Engineer: The surface our nanobody covers is mostly helical, part of a MarR-family DNA-binding transcriptional regulator from Agreia.

The target sequence, possibly a single domain, is: MTENWLTPAEAGLWRQWVDVQWKLERRLGEQLRPFGLTHGEYAILSILEANGPTGCRMTRLGELTQNPKTRLTQQVRRLEQAHLVSRAAVEEDARGVRVVLTDEGRRVLAAAAPGHSHVVRELVVGHIGEEDARVFARVLRDIENRLDAQGQAAGS

The starting nanobody is: QVQLVESGGGLVQTGDSLRLSCAASGRTSRLYEMGWFRQAPGKERELVAAIDFIFPFTYYADFAKGRFTISRDNAKNMLYLRMSSLKPEDTAVYYCAATREAIVFYEEEEFDYWGQGTQVTVSS

Predicted starting complex, target first:
Amino acid sequence: MTENWLTPAEAGLWRQWVDVQWKLERRLGEQLRPFGLTHGEYAILSILEANGPTGCRMTRLGELTQNPKTRLTQQVRRLEQAHLVSRAAVEEDARGVRVVLTDEGRRVLAAAAPGHSHVVRELVVGHIGEEDARVFARVLRDIENRLDAQGQAAGS
Amino acid sequence: QVQLVESGGGLVQTGDSLRLSCAASGRTSRLYEMGWFRQAPGKERELVAAIDFIFPFTYYADFAKGRFTISRDNAKNMLYLRMSSLKPEDTAVYYCAATREAIVFYEEEEFDYWGQGTQVTVSS
Repeated sequence: MTENWLTPAEAGLWRQWVDVQWKLERRLGEQLRPFGLTHGEYAILSILEANGPTGCRMTRLGELTQNPKTRLTQQVRRLEQAHLVSRAAVEEDARGVRVVLTDEGRRVLAAAAPGHSHVVRELVVGHIGEEDARVFARVLRDIENRLDAQGQAAGS
Repeated sequence: QVQLVESGGGLVQTGDSLRLSCAASGRTSRLYEMGWFRQAPGKERELVAAIDFIFPFTYYADFAKGRFTISRDNAKNMLYLRMSSLKPEDTAVYYCAATREAIVFYEEEEFDYWGQGTQVTVSS
């Protein structure tokens, strides 16, 4: 019997997943660099636009980005310093702080989005046939379900 | 648990406009997508429109393009469907639906939470 590590096939798939993720992150970062954005910052702007002009509470952003509050706070501060977002108090809820795209944030997002979408389409999703997309989506969903189940069991 | 309650349905005439509302309550902070489905008598439930909370885009079924607009008010946890130029074939029960996971194919099986529906009847 071999070691209690991954099988050769499992190790190969895991290494491939990691390699692809790192290469993709680098390409996404390169496309966003002229706009002064990291990939994580672009994601925040995208989420804010998707959630409408009244913006998004910090807790909502944390849920949608899967970021811990500390990291999210640092990202929002940098975006605020760059004048791409602002913070607004919720008048009817003094505990709530909303993050809102500024006009400049919306303009920068609109300028960056076509190139970002092009990279994603050209390198990842635009060349996947329907049958492969179905298999890929199923595998990803199974992984997500296992991750979510462990999170629910560990959380209280 | 997420609860969805639709309102705004009713009897209207061909050519009229109508706005449907869906109030979401409970643990809504992780909803990734919401949408509207409809079911006409004797037909299967079909997607009308959907809105994504990660990417700023919307999806519309072909019959809805140019006539229907999906929108959301995050502060009120409301989803809307503004329907214009209504036709008798739009007569159906309209359902609000939501999911906490990404949707790929916009099929009804991918949505986790459903409202009870609101009837829209368009007379000729």

Analyst: The binder's CDR1 lies by target R60, E63 and L64, CDR2 by S46 through N51, and CDR3 along the helix from A133 to D148. Numbering is sequential along each chain, not an antibody scheme. All structures and binding outcomes here are computed, not measured.

Engineer: The first candidate has R30H, D52H and F55W. Binder R30 forms a salt bridge with target E63, while D52 grazes A50 and F55 grazes S46 and A50. Would these mutations be expected to help or hurt?

Analyst: Hurt, badly. The model no longer places the binder with confidence, so there are no new contacts to read. Larger rings may crowd CDR2, but no single mutation can be blamed. The starting design remains the incumbent, our best so far.

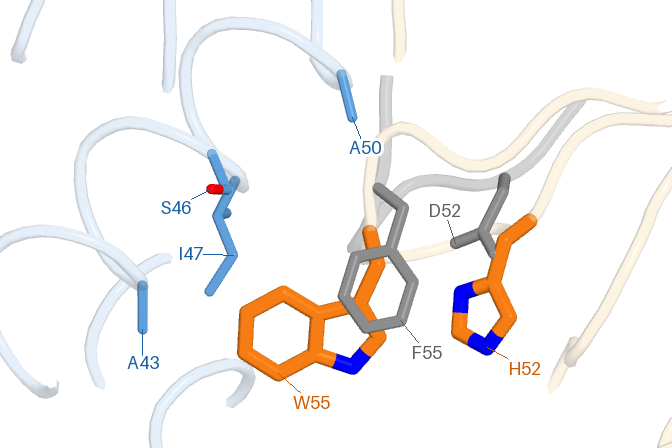
Binder mutations F55W and D52H near target A43, S46, I47 and A50, with old side chains gray, new ones orange and target residues blue. Throughout, dashed lines are the polar contacts of just the one model drawn; the text follows the consensus of the predictions, so the two can differ.

Engineer: Binder E101 pairs with target R141 and sits near the acidic E144 and D148. Is E101Y predicted to be harmful or helpful?

Analyst: Helpful, and it becomes the incumbent. The tyrosine rests against R141 and E144 and hydrogen-bonds to N145 and D148. Relief from like-charge repulsion probably outweighs the lost salt bridge.

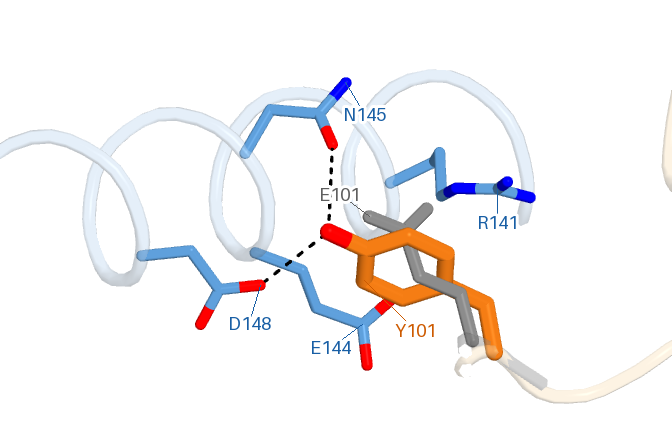
E101Y beside target R141, E144, N145 and D148.

Engineer: Next come I54V, F55Y and I103A. Binder I54 contacts target I47 and L64, and its backbone bonds to S46. F55 brushes S46 and A50, and I103 has no lasting contact. Does this candidate enhance predicted binding?

Analyst: Yes, and all three carry forward. V54 keeps S46 and I47 but loses L64, Y55 also brushes H116, and A103 stays unengaged. Binder F105 loses its contact with target A137. These contacts don't explain the gain.

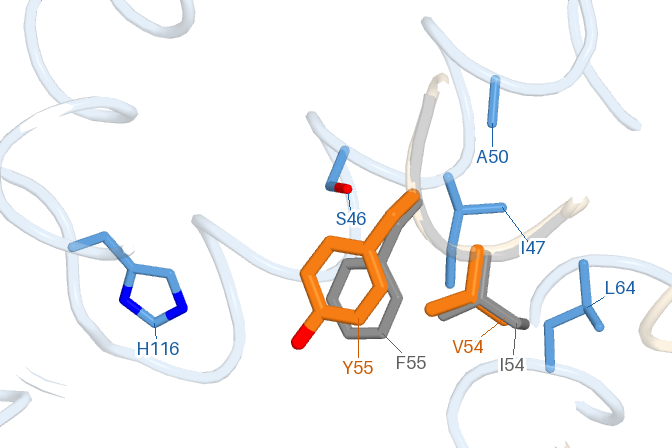
I54V and F55Y with target S46, I47, A50, L64 and H116.

Engineer: Binder R30 lies against target E63 in a salt bridge. Is R30P a neutral change in the model?

Analyst: No, it's detrimental, so the incumbent stays. Proline still touches E63, without the charge pair. Binder N74 gains a hydrogen bond to target N51, but T28 loses its backbone bond to R60 and F53 its packing against N51. Proline restricts the backbone and may distort CDR1.

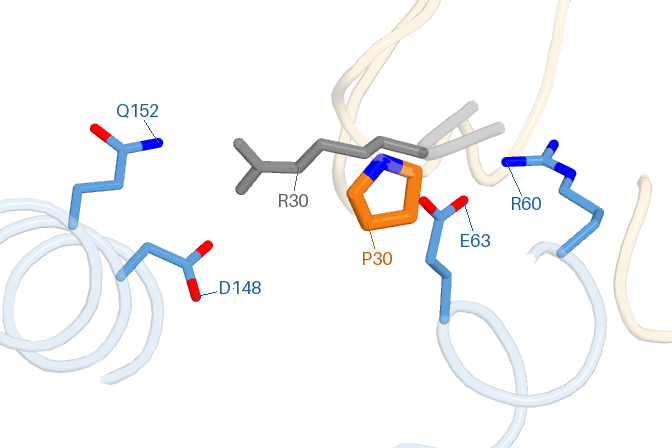
R30P with target R60, E63, D148 and Q152.

Engineer: Take Y101G with E110D. Binder Y101 contacts target R141, E144, N145 and D148, while E110 just reaches R141. Is the prediction better, worse or the same?

Analyst: About the same, and neither is kept. G101 has no stable contact, D110 still skims R141, and binder F105 regains target A137. Losing the ring costs surprisingly little here, which suggests that E101Y helps mainly by removing the acid.

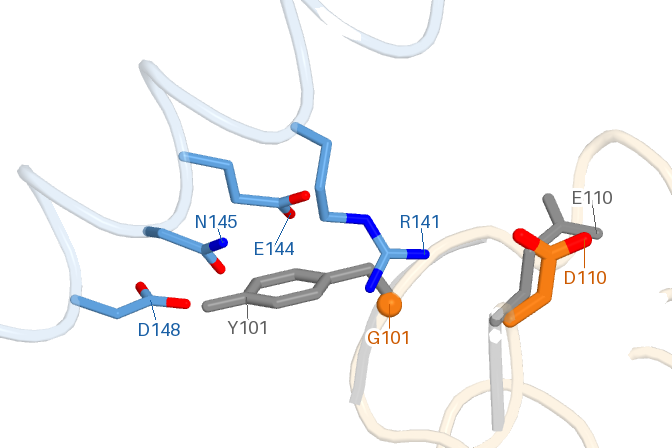
Y101G and E110D near target R141, E144, N145 and D148.

Engineer: Would R30H alone, replacing the binder arginine paired with target E63, help or hurt the modelled interaction?

Analyst: Neither, really, so R30 stays. Histidine leans on E63 without a salt bridge, so that bridge looks dispensable. R30H by itself is thus an unlikely explanation for the first candidate's result.

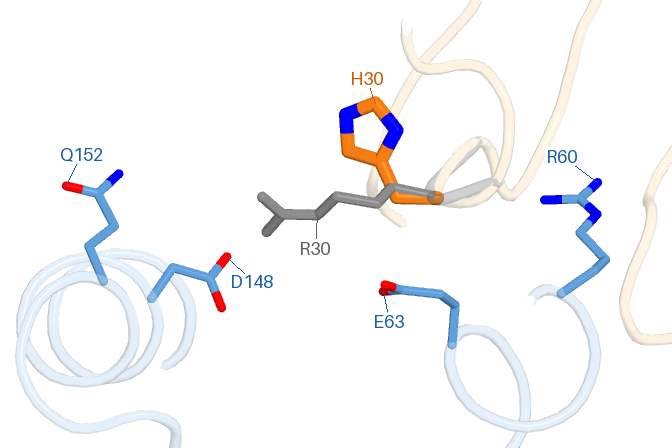
R30H with target R60, E63, D148 and Q152.

Engineer: Now T28V, Y32L and F105I. The backbone of binder T28 bonds to target R60, Y32 contacts L64 and hydrogen-bonds to Q66, and F105 covers A133 and R134. Harmful or helpful, as computed?

Analyst: Harmful, and the incumbent stands. V28 and L32 only graze R60 and L64, respectively, and I105 keeps just R134. Binder F53 loses its packing against target N51, though E110 gains a backbone bond to R141. Thinner contact in several places may add up to the loss.

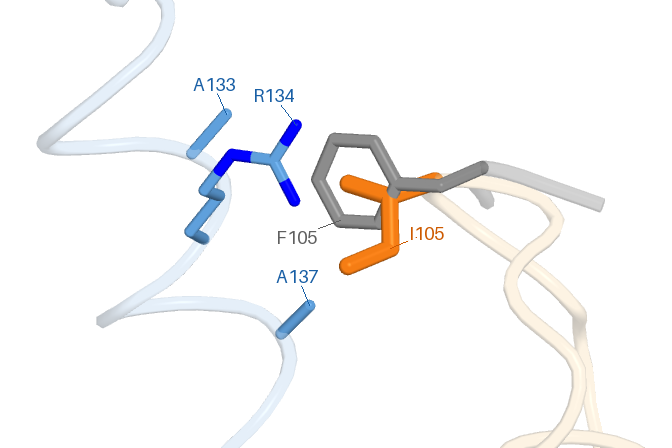
F105I beside target A133, R134 and A137.

Engineer: Consider R30Q with V54F. Binder R30 pairs with target E63, while V54 touches I47 and bonds to S46 through its backbone. Does this enhance predicted binding?

Analyst: No, it's essentially unaltered, and neither is adopted. Q30 merely brushes R60. F54 keeps the valine's contacts, reaches L64 and adds a backbone bond with I47, and binder R72 bonds to N51. However, the T28 bond to R60, the Y32 bond to Q66 and F53's packing against N51 disappear. Gains and losses may cancel.

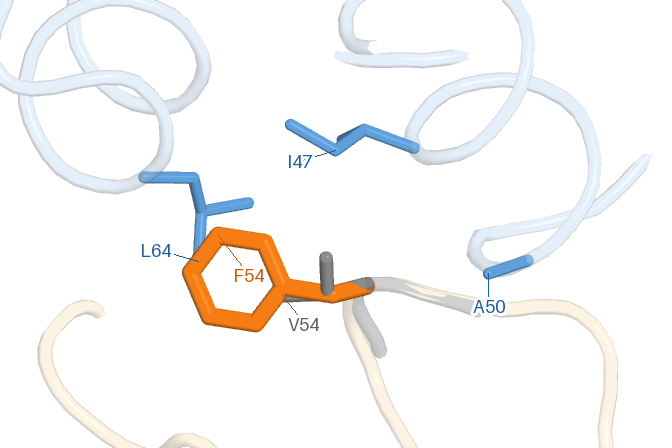
V54F among target I47, A50 and L64.

Engineer: Is R30K, again replacing the binder's salt-bridge partner for target E63, predicted to be neutral?

Analyst: Yes, neutral, and the incumbent is unchanged. Lysine lies along E63 with no salt bridge despite its charge. Since histidine does as well, proline's penalty more likely comes from its backbone than from lost charge.

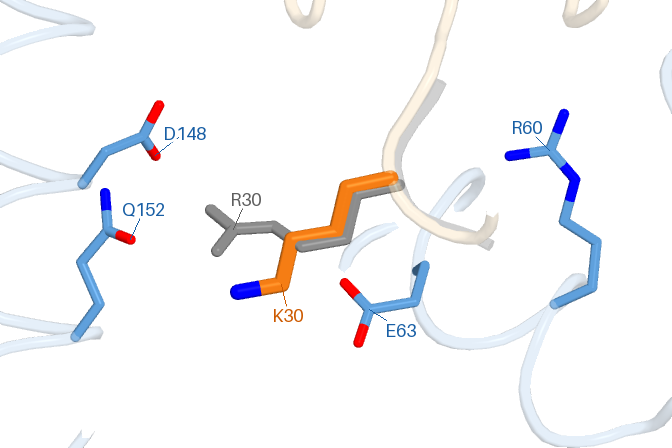
R30K with target R60, E63, D148 and Q152.

Engineer: Then Y55F, Y101E and F105Y. Binder Y55 skims target S46, A50 and H116, Y101 sits among R141, E144, N145 and D148, and F105 covers A133 and R134. Better, worse or the same in the model?

Analyst: Far worse, with no reliable placement of the binder, so the incumbent holds. Returning an acid to the vicinity of E144 and D148 is a plausible cause, but the other two mutations could contribute.

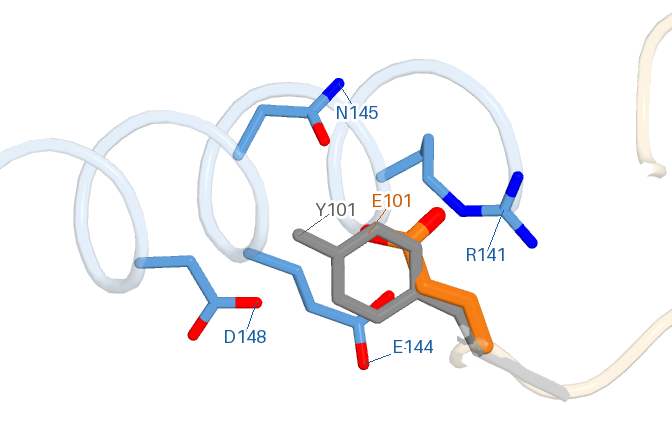
Y101E, with the variant overlaid on the earlier design's pose, beside target R141, E144, N145 and D148.

Engineer: What about Y32K with F57G? Binder Y32 contacts target L64 and bonds to Q66, while F57 has no persistent contact. Should we expect them to help or hurt?

Analyst: Help, and this candidate is the new incumbent. K32 lightly touches E63, L64 and Q66, and G57 stays unengaged. Binder Y55 gains a hydrogen bond to target S117 and P56 settles against S46, while the backbone bonds from T28 to R60 and V54 to S46 go. Glycine may let CDR2 resettle, or lysine may suit the acidic E63; the two effects can't be separated.

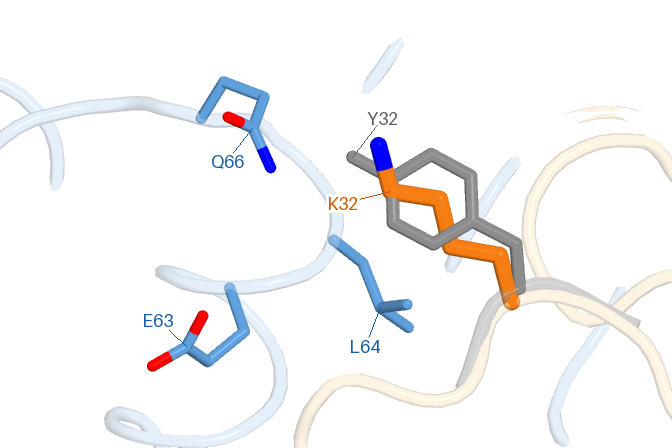
Y32K near target E63, L64 and Q66.

Engineer: Binder Y101 rests against target R141 and E144 and bonds to N145 and D148. Is Y101Q predicted to be harmful or helpful?

Analyst: Neither; it's roughly neutral, so tyrosine stays. Glutamine keeps that packing and hydrogen-bonds to R141 and N145, and binder V54 recovers its bond to S46. Glutamine resembles glutamate without the charge, further evidence that the acid is the liability.

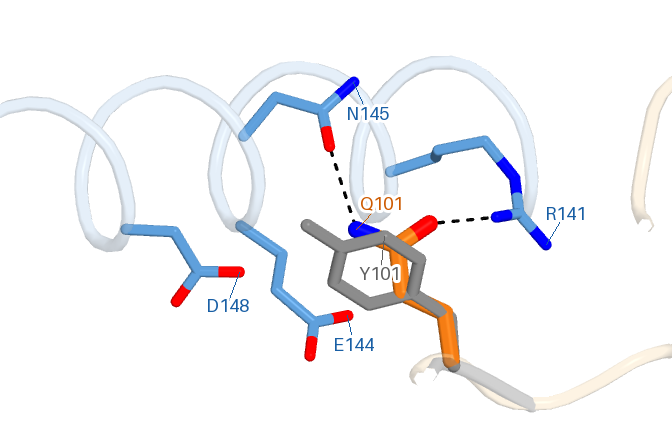
Y101Q beside target R141, E144, N145 and D148.

Engineer: Binder S29 bonds to target R60 through its backbone. Does S29A enhance modelled binding?

Analyst: No, it's about unchanged, and serine stays. Alanine makes the same backbone bond, so the hydroxyl appears unnecessary.

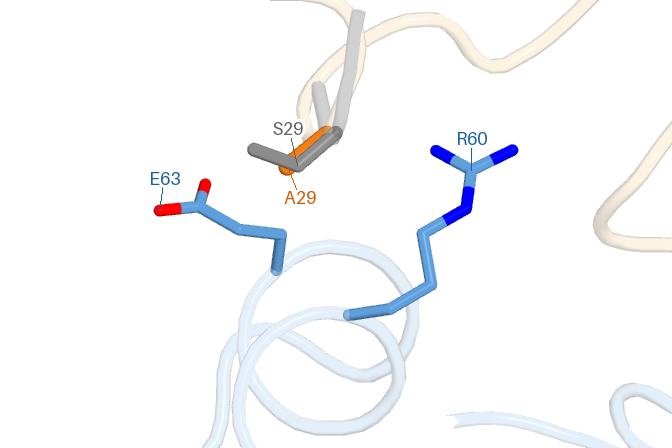
S29A near target R60 and E63.

Engineer: Binder L31 also has a backbone bond to target R60. Is L31I expected to be neutral?

Analyst: Yes, and the incumbent keeps leucine. The bond persists with isoleucine, probably because a similarly sized side chain leaves the backbone in place.

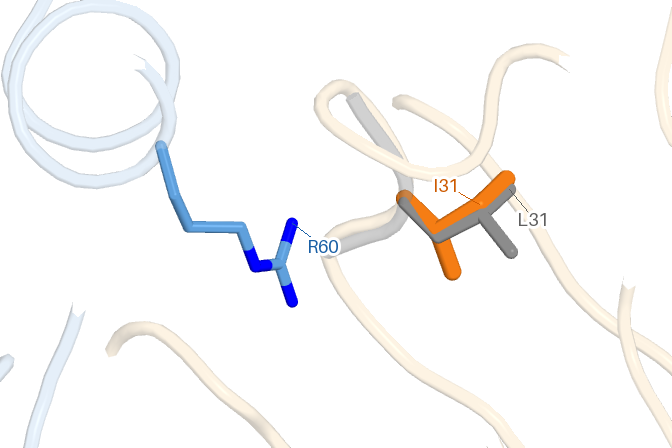
L31I beside target R60.

Engineer: Now L31W, P56A and E110R. Binder L31 has that bond to target R60, P56 nestles against S46, E49 and A50, and E110 grazes R141. Is the prediction better, worse or the same?

Analyst: Far worse, so none is kept. W31 retains the bond, A56 loses S46, and R110 contacts A137 but brings positive charge near R141. Binder Y55 loses its bond to S117. New contacts from S29 to R60, V54 to S46 and Y101 to D148 don't compensate. A looser CDR2, charge repulsion or tryptophan's bulk could each be responsible.

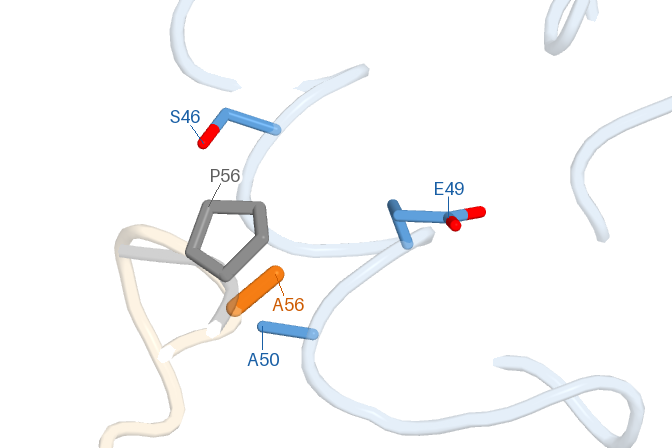
P56A with target S46, E49 and A50.

Engineer: Take F53Q, V104I and F105T. Binder F53 lies against target N51 and bonds to it through the backbone, V104 touches A137, and F105 covers A133 and R134. Would these help or hurt in the model?

Analyst: Hurt, by a large margin, and the incumbent stays. Q53 loses steady contact, I104 keeps A137, and T105 holds only R134, though binder K32 gains a salt bridge with target E144. Removing aromatic rings from two separate patches is the likely cost, with neither isolated.

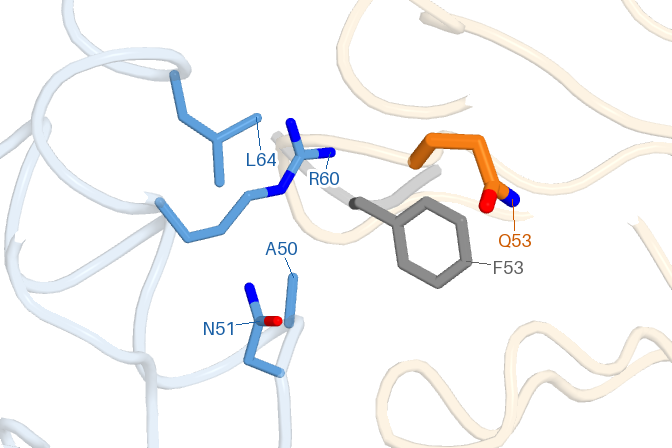
F53Q near target A50, N51, R60 and L64.

Engineer: Which design comes out best overall?

Analyst: The incumbent, carrying Y32K, I54V, F55Y, F57G, E101Y and I103A. It is predicted to bind far better than the start, with a confidently modelled interface.

Its sequence is: QVQLVESGGGLVQTGDSLRLSCAASGRTSRLKEMGWFRQAPGKERELVAAIDFVYPGTYYADFAKGRFTISRDNAKNMLYLRMSSLKPEDTAVYYCAATRYAAVFYEEEEFDYWGQGTQVTVSS

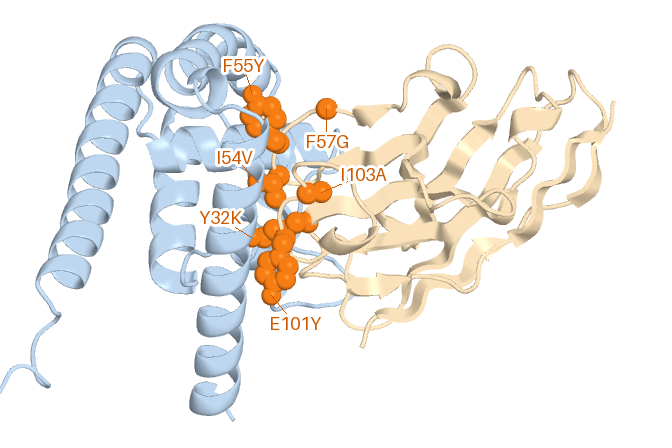
The whole final complex, with the target pale blue, the binder pale orange and side chains that differ from the start as orange spheres.

Engineer: So what does this target want from a binder?

Analyst: Along the target's A133 to D148 helix, the predictions favor an uncharged residue at binder position 101, such as tyrosine or glutamine. The A102 backbone bonds to R141, V104 covers A137, E107 pairs with R134, and F105 lies over A133 and R134. Every candidate replacing F105 fares worse, though always alongside other mutations.

Around target S46 to N51, they favor aromatic F53, a hydrophobic residue at 54 facing I47 and L64, and P56, with Y55 bonding to S117 and framework R72 and N74 bonding to N51. Target R60 is held by the binder backbone at 29 and 31, where modest substitutions are tolerated, and position 30 accepts arginine, lysine or histidine against E63.

The clearest things to avoid are proline at 30 and glutamate at 101. On weaker evidence from combined mutations, the predictions also disfavor losing F53 or P56, enlarging 52 and 55 together, and putting positive charge at 110, near target R141.